Engineer: The target is a bacterial protein with a CheW-like domain, and the sequence may be only one domain of it. CheW-like domains are best known from the signalling machinery of bacterial chemotaxis. The binder is a 65-residue minibinder.
Target sequence: MKMLFNKIYLLLKFDDRYLLLPQSDIELVETTSAFSRYELEEVMTFNLNKDLLIQPNSKKSNYIVLFKVELIALLCEEVENIKCEEIDVQELSSVMKLSKSPVTHLAIYKDQIACVSNSKALVKYLLEL
Starting binder sequence: NFFFYFFFNFLLKLLDEFKKILKKLKKKKGRKFSKEEIYEGFEKFFKKEYKEFIKAIKKEKKKKN

Structure prediction before any mutation:
């Protein structure tokens, strides 16, 4: 069974890496200071470097992006809403595909190439770290 | 799985290198590239580097034997 199409993506910036995620996968986006008021216990937060490896939490992280799936969140420096019409999403070629990869597609936004993930692939990747 | 980790890191590093290459080419040519040019360019770049990556892995395994 295949569902049609994300209309909005979130463009996350962390450690000079840009990552696109479907907005439909995201429970909330909030500033780090405001997030502490939500009283959400047991949220596992990840701070990733540009190679998608865990690094210590950084005070430069301004936003928390919480996934709908699991109580998992990413810290990032910037978040931008991107309409699907502003990007060109392309499936990875067969030579680039890995079954466990958090990167599922590539996209072009403003003449730059970026990685596209989704909550299922990214959560699976993060929990195996 | 060690192959997954090396391959995934390889993909990310090539994306970063390609972004640098693309930026320099835009400056030198003085024009924007189409989406098709960017995707095709990256795919060719990836395939070339992948062949070299596989050759290097095979060479290292042969030295250990």
């Amino acid at each position: 069974m295949k569902m049609l199409f994300n209309k909005i993506y979130l463009l996350l910036k962390f450690d000079d890496r840009y990552l696109l995620l479907p907005q439909s996968d995201i429970e909330l986006v909030e500033t780090t200071s405001a997030f502490s008021r939500y009283e959400l216990e047991e949220v596992m937060t990840f701070n990733l470097n540009k190679d998608l490896l865990i690094q210590p939490n950084s005070k430069k992280s301004n936003y928390i992006v919480l996934f709908k799936v699991e109580l998992i969140a990413l810290l990032c420096e910037e978040v931008e809403n991107i309409k699907c019409e502003e990007i060109d999403v392309q499936e990875l070629s067969s030579v680039m595909k890995l079954s466990k990869s958090p990167v599922t597609h590539l996209a072009i936004y403003k003449d730059q190439i970026a990685c596209v993930s989704n909550s299922k692939a990214l959560v699976k990747y993060l929990l195996e770290l | 799985n060690f192959f997954f980790y090396f391959f995934f890191n390889f993909l990310l590093k090539l994306l970063d290198e390609f972004k640098k290459i693309l930026k320099k080419l835009k400056k030198k040519k003085g024009r924007k590239f189409s989406k098709e040019e960017i995707y095709e360019g990256f795919e060719k770049f990836f395939k070339k580097e992948y062949k070299e990556f596989i050759k290097a892995i095979k060479k290292e395994k042969k030295k250990k034997n």
What does the site look like?

Analyst: It is largely greasy, with charges around it. The target offers L52, V95, M96, L98, V103, L106, I108, I113, Y125 and L129, alongside R17, K50, D51, D88 and D111. Two binder helices cover it. In the starting model, helix 1 reaches the target with F4, F8, L12, L15 and D16, and helix 2 with I38, Y39, F42 and F46. The structures are computed, and so is every verdict on binding, which is a prediction drawn from how good the modelled interface looks. Nothing here is measured.

Engineer: The first trial changes two neighbours on helix 2. After I38M + Y39H, how well does this binder bind?

Analyst: Probably far less well than before, so the starting design remains the working design. I38 sits against the target's I108. Y39 touches Q90, L106 and I108, and its side chain hydrogen-bonds to the backbone of D88 and L106. With both mutations the model finds no placement it can trust, so the new contacts can't be read. Histidine is more polar than tyrosine and may suit this greasy strand less, but the pair can't be separated.

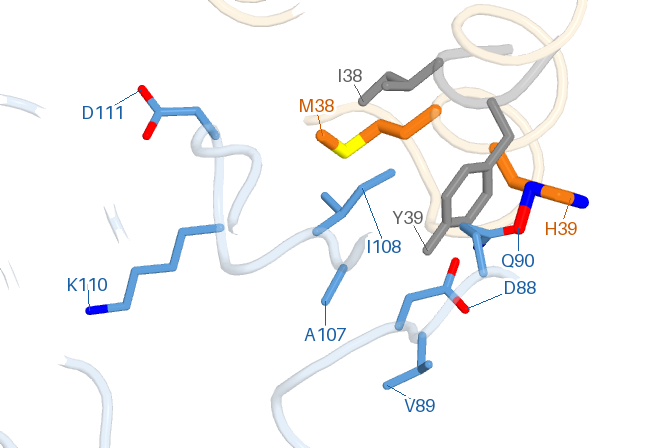
Close-up of I38M + Y39H near the target's D88, Q90 and I108, with the old side chains gray, the new ones orange and the target's residues blue. Dashes in these pictures mark polar contacts in a single prediction; only those that persist from model to model count as bonds in the text.

Engineer: Next, helix 1. Characterise the binding outcome of L15F.

Analyst: Impaired binding, by prediction, and the mutation is dropped. L15 fills a spot between the target's L106 and I113. The phenylalanine version has no reliable modelled pose, so its contacts are unknown. Both side chains are greasy, so size is the likelier problem: the larger ring may not fit where leucine does.

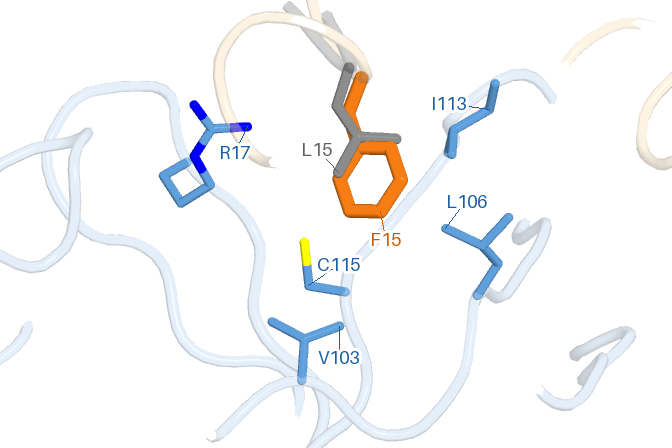
Close-up of L15F, with the target's V103, L106 and I113 among the residues drawn.

Engineer: Back to position 38, this time alone. Does binding survive I38E intact?

Analyst: No, it is predicted to weaken greatly, and the working design is unchanged. I38 rests on the target's I108, grease against grease. No dependable pose emerges with glutamate. The likely reason is that a negative charge is costly to bury against an isoleucine.

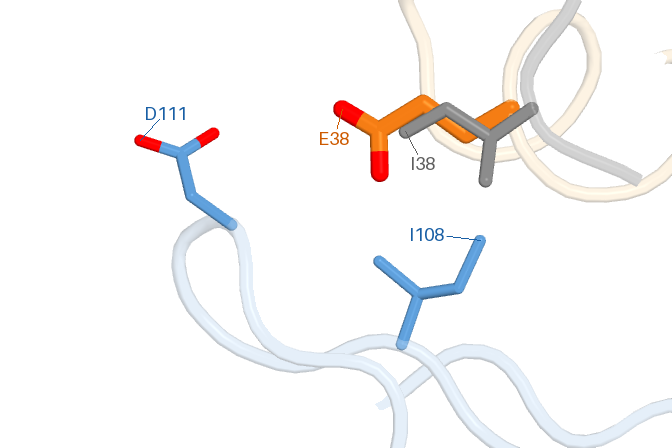
Close-up of I38E near the target's I108 and D111.

Engineer: Now the start of helix 2. Does the K35S variant bind the target more tightly than the working design does?

Analyst: Yes, more tightly, according to the prediction, and K35S is carried forward. K35 lies along the target's D88. S35 still touches D88 and also reaches I108. Nearby, Y39 gains contact with D88 and a side-chain hydrogen bond to the backbone of Q90. Losing a lysine beside an aspartate might look like a loss, but the smaller serine may let the helix settle closer.

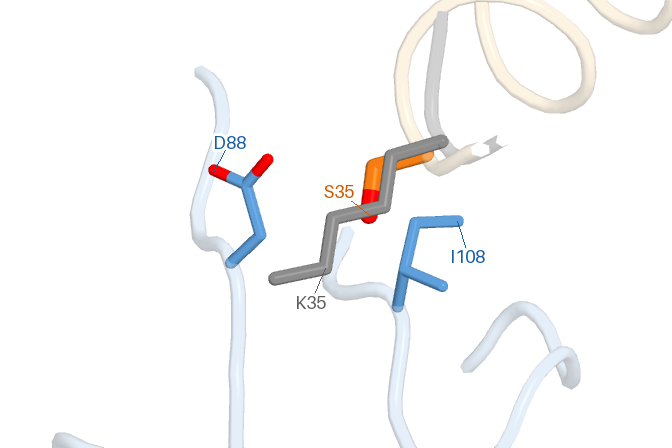
Close-up of K35S beside the target's D88 and I108.

Engineer: With S35 in place, two aromatic residues on helix 2 change. Is binding to the target preserved in the Y39F + F46Y variant?

Analyst: No, it's expected to be much reduced, and neither mutation is kept. Y39 now hydrogen-bonds to the backbone of the target's D88, Q90 and L106 and lies against A107 and I108 as well. F46 covers V95 and M96. The double mutant has no trustworthy pose. One hydroxyl is removed and another added, but the contacts don't explain so large a drop, or say which mutation matters.

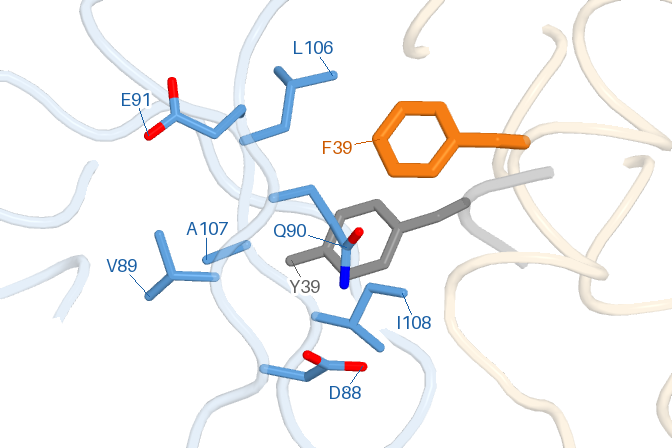
Close-up of Y39F from this pair, with the target's D88, Q90, L106 and I108 among the residues drawn.

Engineer: Y39F returns with a different partner, on helix 1. After K19Q + Y39F, how well does this binder bind?

Analyst: Probably better than before, and both mutations join the working design. K19 touches I113 but sits close to the target's R17, positive near positive. Q19 keeps I113, adds Q112, and its side chain hydrogen-bonds to the backbone of I113. F39 gives up the tyrosine's hydrogen bonds yet still covers Q90, L106, A107 and I108. Removing the charge clash probably helps, though the two mutations aren't isolated. Y39F is evidently not ruinous in itself.

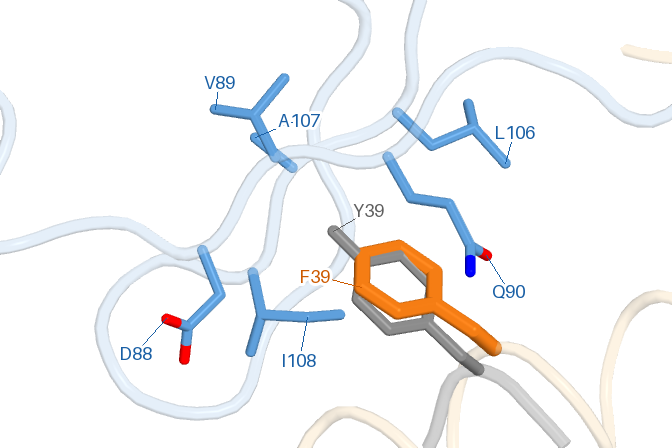
Close-up of Y39F from this pair, with the target's Q90, L106, A107 and I108 among the residues drawn.

Engineer: Further along helix 2, characterise the binding outcome of E43N.

Analyst: Unchanged binding, as predicted, so the working design keeps E43. That glutamate rests against the target's S93 and M96. N43 lets go of both and hydrogen-bonds to Q90 instead. One polar side chain replaces another, and the new bond may roughly pay for the lost contacts.

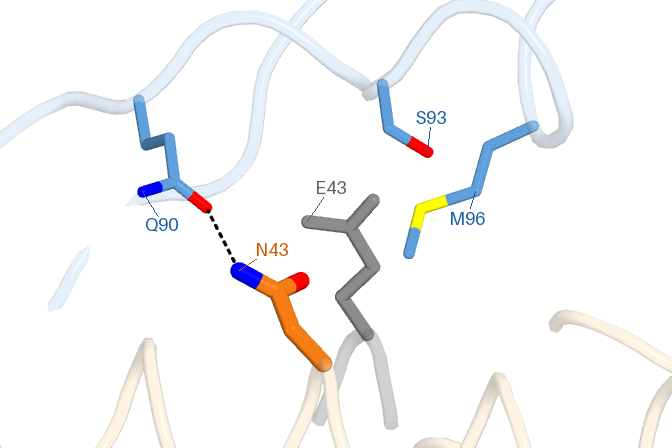
Close-up of E43N near the target's Q90, S93 and M96.

Engineer: Position 47 is near the end of the same contact surface. Does binding survive K47F intact?

Analyst: Yes, intact, by the prediction, but with no gain, so K47 stays. The lysine touches the target's V95, while F47 makes no lasting contact. Y50 picks up V95 instead, which may be why the loss costs so little. A greasy side chain helps only if it actually reaches the grease.

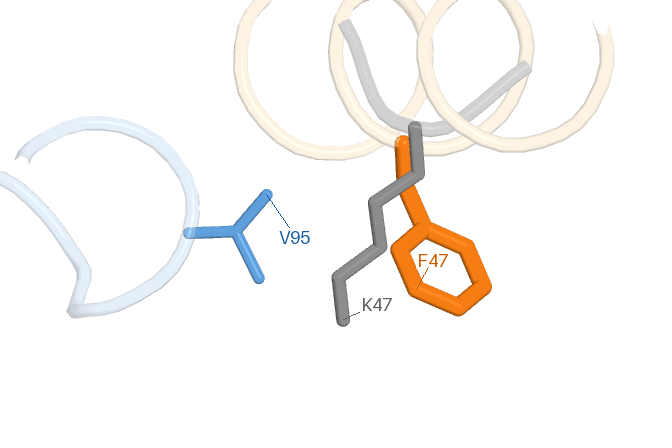
Close-up of K47F near the target's V95.

Engineer: Two helix 2 positions change together. Does the E43D + F46Y variant bind the target more tightly than the working design does?

Analyst: Yes, more tightly, as modelled, and both mutations are carried forward. E43 leans on the target's S93 and M96. D43, shorter but still negative, hydrogen-bonds to S93. Y46 keeps the same contacts with V95 and M96 that F46 had. The new bond to S93 may contribute, but neither mutation can claim the gain alone. F46Y is tolerated here, despite its part in the earlier failed pair.

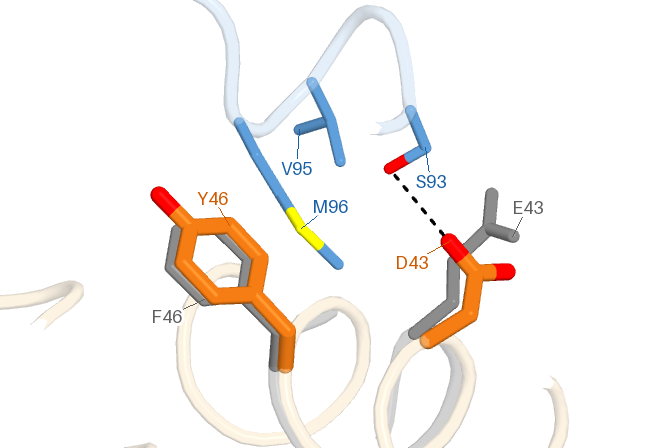
Close-up of E43D + F46Y near the target's S93, V95 and M96.

Engineer: Now the beginning of helix 1. Is binding to the target preserved in the F4L variant?

Analyst: No, it's predicted to be reduced, so F4 stays. In the working design F4 touches the target's L98, K100, S101 and Y125. L4 holds none of them steadily. L11 and L12 gain some greasy contacts, evidently not enough to compensate. Leucine is greasy too, but it is probably too small to span this patch as the ring does.

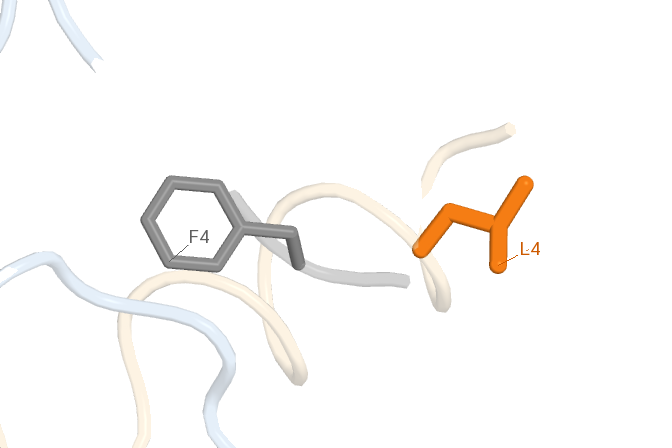
Close-up of F4L, with the old binder laid onto the new pose and no target residue close enough to be drawn.

Engineer: Its neighbour next. After Y5E, how well does this binder bind?

Analyst: Probably less well than before, and the mutation is discarded. Y5 lies against the target's L129, and E5 has no stable contact at all. A charged side chain is a poor partner for leucine, which likely accounts for the loss.

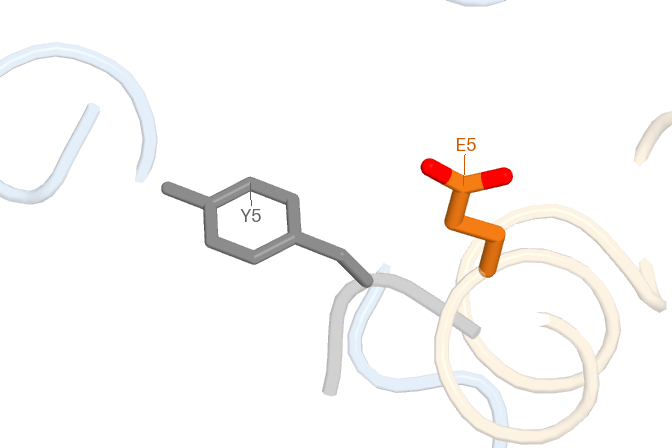
Close-up of Y5E, with the old binder laid onto the new pose and no target residue close enough to be drawn.

Engineer: Two more phenylalanines on helix 1. Characterise the binding outcome of F6L + F8M.

Analyst: Impaired binding, in the model's estimate, so both phenylalanines remain. F6 has no firm contact with the target before or after. F8 nestles among L52, P102, V103 and Y125, whereas M8 only grazes D51 and Y125. The contacts point towards position 8, where a flexible methionine may replace the ring poorly, but F8M hasn't been tried alone.

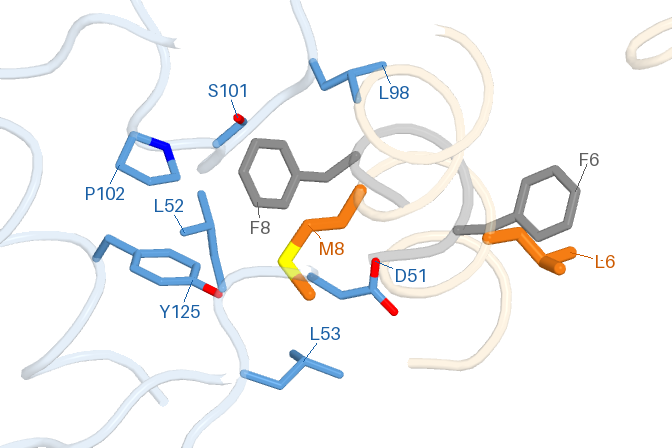
Close-up of F6L + F8M, with the target's L52, P102 and Y125 among the residues drawn.

Engineer: F8M again, with another partner. Does binding survive Y5E + F8M intact?

Analyst: No, it's predicted to weaken, and the working design stands. E5 loses the target's L129, as it did alone. M8 leaves the F8 pocket for faint contact with S99, K100 and S101. F4 also loses L98, S101 and Y125. Swapping one aromatic for a charge and another for a thinner chain probably loosens this whole end of the helix, though the shares can't be divided.

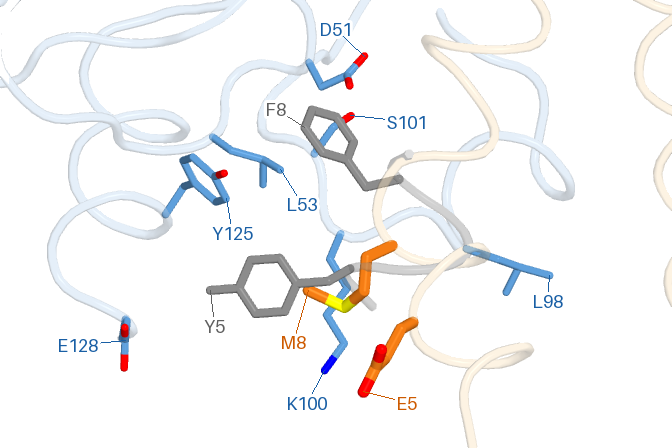
Close-up of Y5E + F8M, with the target's L98, K100, S101 and Y125 among the residues drawn.

Engineer: Position 5 gets a greasy replacement this time. Does the Y5M + L12V variant bind the target more tightly than the working design does?

Analyst: No, just as tightly, by prediction, so neither mutation is adopted. M5 gives up L129 for a light touch on the target's L53. V12 keeps D51 but loses R17, and D16 loses its salt bridge with K50. Against that, F8 gains L53, L11 gains V103 and L15 gains I113. Keeping both side chains uncharged may be what makes the pair tolerable.

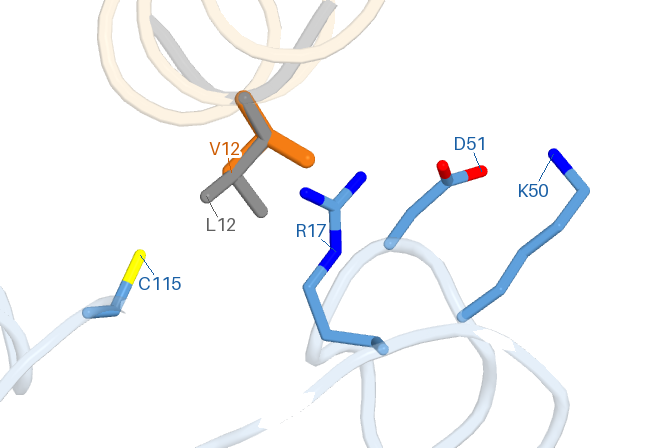
Close-up of L12V from this pair, with the target's R17, K50 and D51 among the residues drawn.

Engineer: Is binding to the target preserved in the F8Y + L12A variant?

Analyst: No, it's predicted to be greatly reduced, and the working design is untouched. Y8 trades L52, P102, V103 and Y125 for the target's L53 and S101. A12 still touches D51, and its backbone hydrogen-bonds to R17. Tyrosine's added polarity may sit badly in the F8 pocket, and alanine is much smaller than leucine, but the two effects aren't separated.

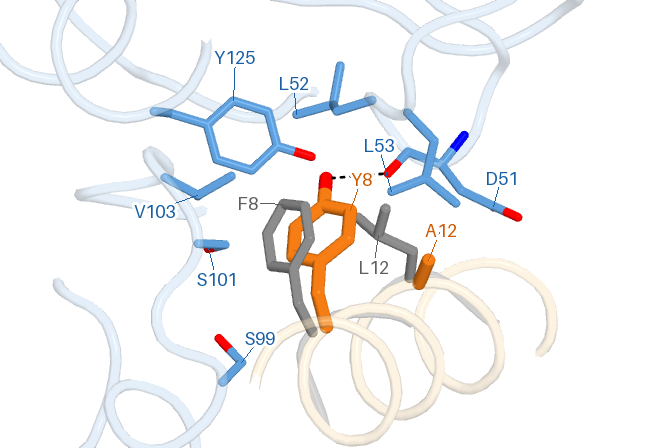
Close-up of F8Y + L12A, with the target's D51, L52, V103 and Y125 among the residues drawn.

Engineer: One mutation on each helix now. After F8M + D43Y, how well does this binder bind?

Analyst: Probably less well than before, so F8 and D43 are retained. M8 holds Y125 and gains the target's L53 and S101, but loses L52, P102 and V103. Y43 swaps the hydrogen bond with S93 for contact with Q90 and M96 and a side-chain hydrogen bond to the backbone of E91. Elsewhere, F4 loses L98 and S101, and K26 loses its salt bridge with D111. Replacing the ring at 8 may again be part of the cost, with D43Y's share unknown.

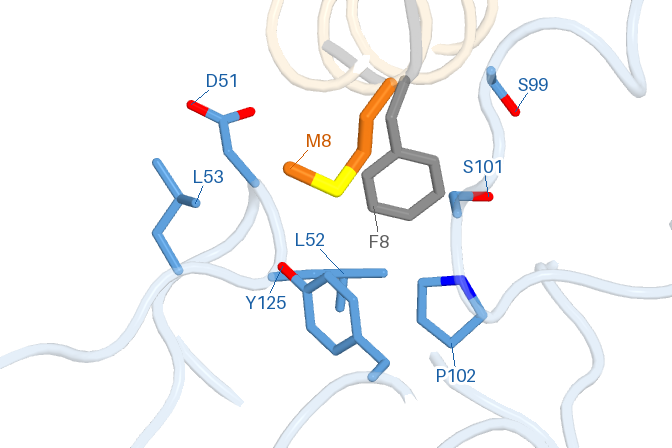
Close-up of F8M from this pair, with the target's L52, L53, S101 and Y125 among the residues drawn.

Engineer: Two polar residues on helix 1 turn greasy. Characterise the binding outcome of N9F + Q19L.

Analyst: Impaired binding, as predicted, and both are rejected. N9 only brushes the target's D51, while F9 presses on D51 and L53. L19 still touches I113 but can't make Q19's hydrogen bond to that residue's backbone. S35 also loses its hydrogen bond to D88. The missing polar bond at 19 may matter, though N9F came along with it.

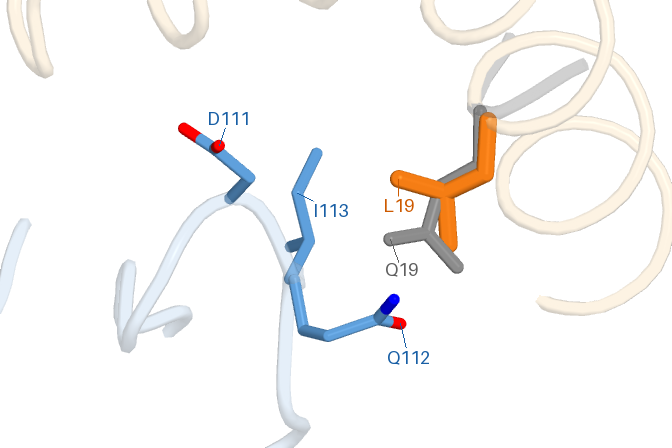
Close-up of Q19L from this pair, near the target's D111, Q112 and I113.

Engineer: And far along helix 2, does binding survive I54K intact?

Analyst: Yes, intact, by prediction, without improving, so I54 stays. Neither side chain has a steady contact with the target, which probably explains why even a new charge changes so little.

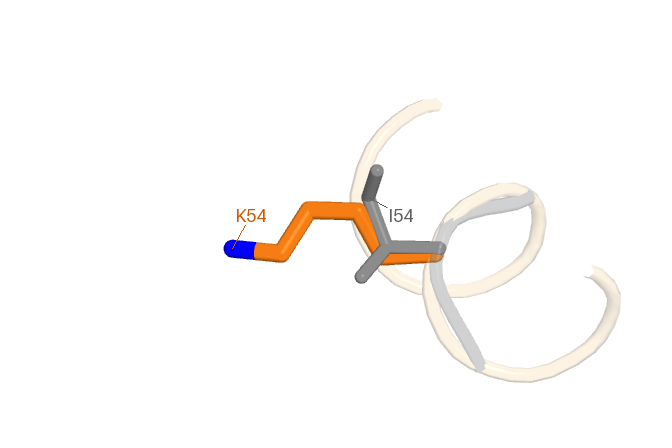
Close-up of I54K, with no target residue close enough to be drawn.

Engineer: So which design comes out on top?

Analyst: The one carrying K19Q + K35S + Y39F + E43D + F46Y. It is predicted to bind far better than the starting design, with a confidently modelled interface.
Final binder sequence: NFFFYFFFNFLLKLLDEFQKILKKLKKKKGRKFSSEEIFEGFDKFYKKEYKEFIKAIKKEKKKKN

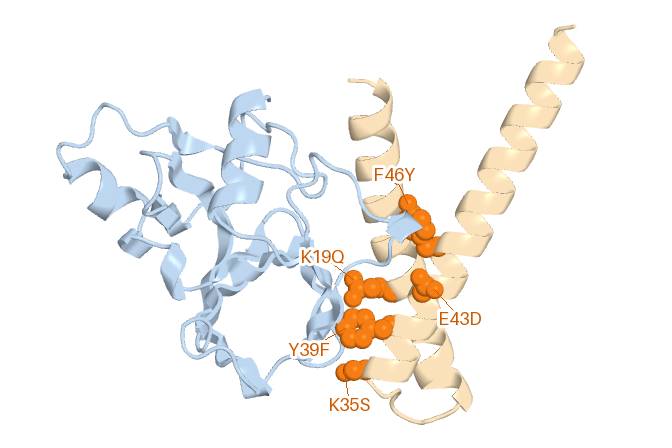
The whole final complex, with the target pale blue, the binder pale orange and the side chains that differ from the start shown as orange spheres.

Engineer: What does this target want from a binder?

Analyst: The predictions favor a greasy, well-fitted core with polar groups placed at its edges. On helix 1, position 4 wants an aromatic ring against L98, K100, S101 and Y125, since leucine falls short. Position 8 seems to want phenylalanine among L52, P102, V103 and Y125: every variant with methionine or tyrosine there does worse, though always with a second mutation. Position 5 should avoid glutamate beside L129, while methionine is tolerated in a pair. Position 15 favors leucine over the bulkier phenylalanine, near L106 and I113.

On helix 2, position 38 needs a greasy side chain against I108 and rejects glutamate. Position 39 works as phenylalanine along Q90, L106, A107 and I108, and histidine there belongs to a pair that fails badly. Position 46 accepts tyrosine over V95 and M96.

At the edges, small, well-aimed polar groups look useful: serine at 35 by D88, glutamine at 19 by I113's backbone, and probably aspartate at 43 by S93. The last two arrived in pairs, so their credit is shared. D16, in a salt bridge with R17 and K50, is also worth keeping, though no trial tests it directly.

Avoid charges facing the greasy patch, a lysine crowding R17, and extra bulk where the fit is already close. Don't expect much from positions such as 54 that never reach the target. Whether any of this holds in a real experiment remains unknown.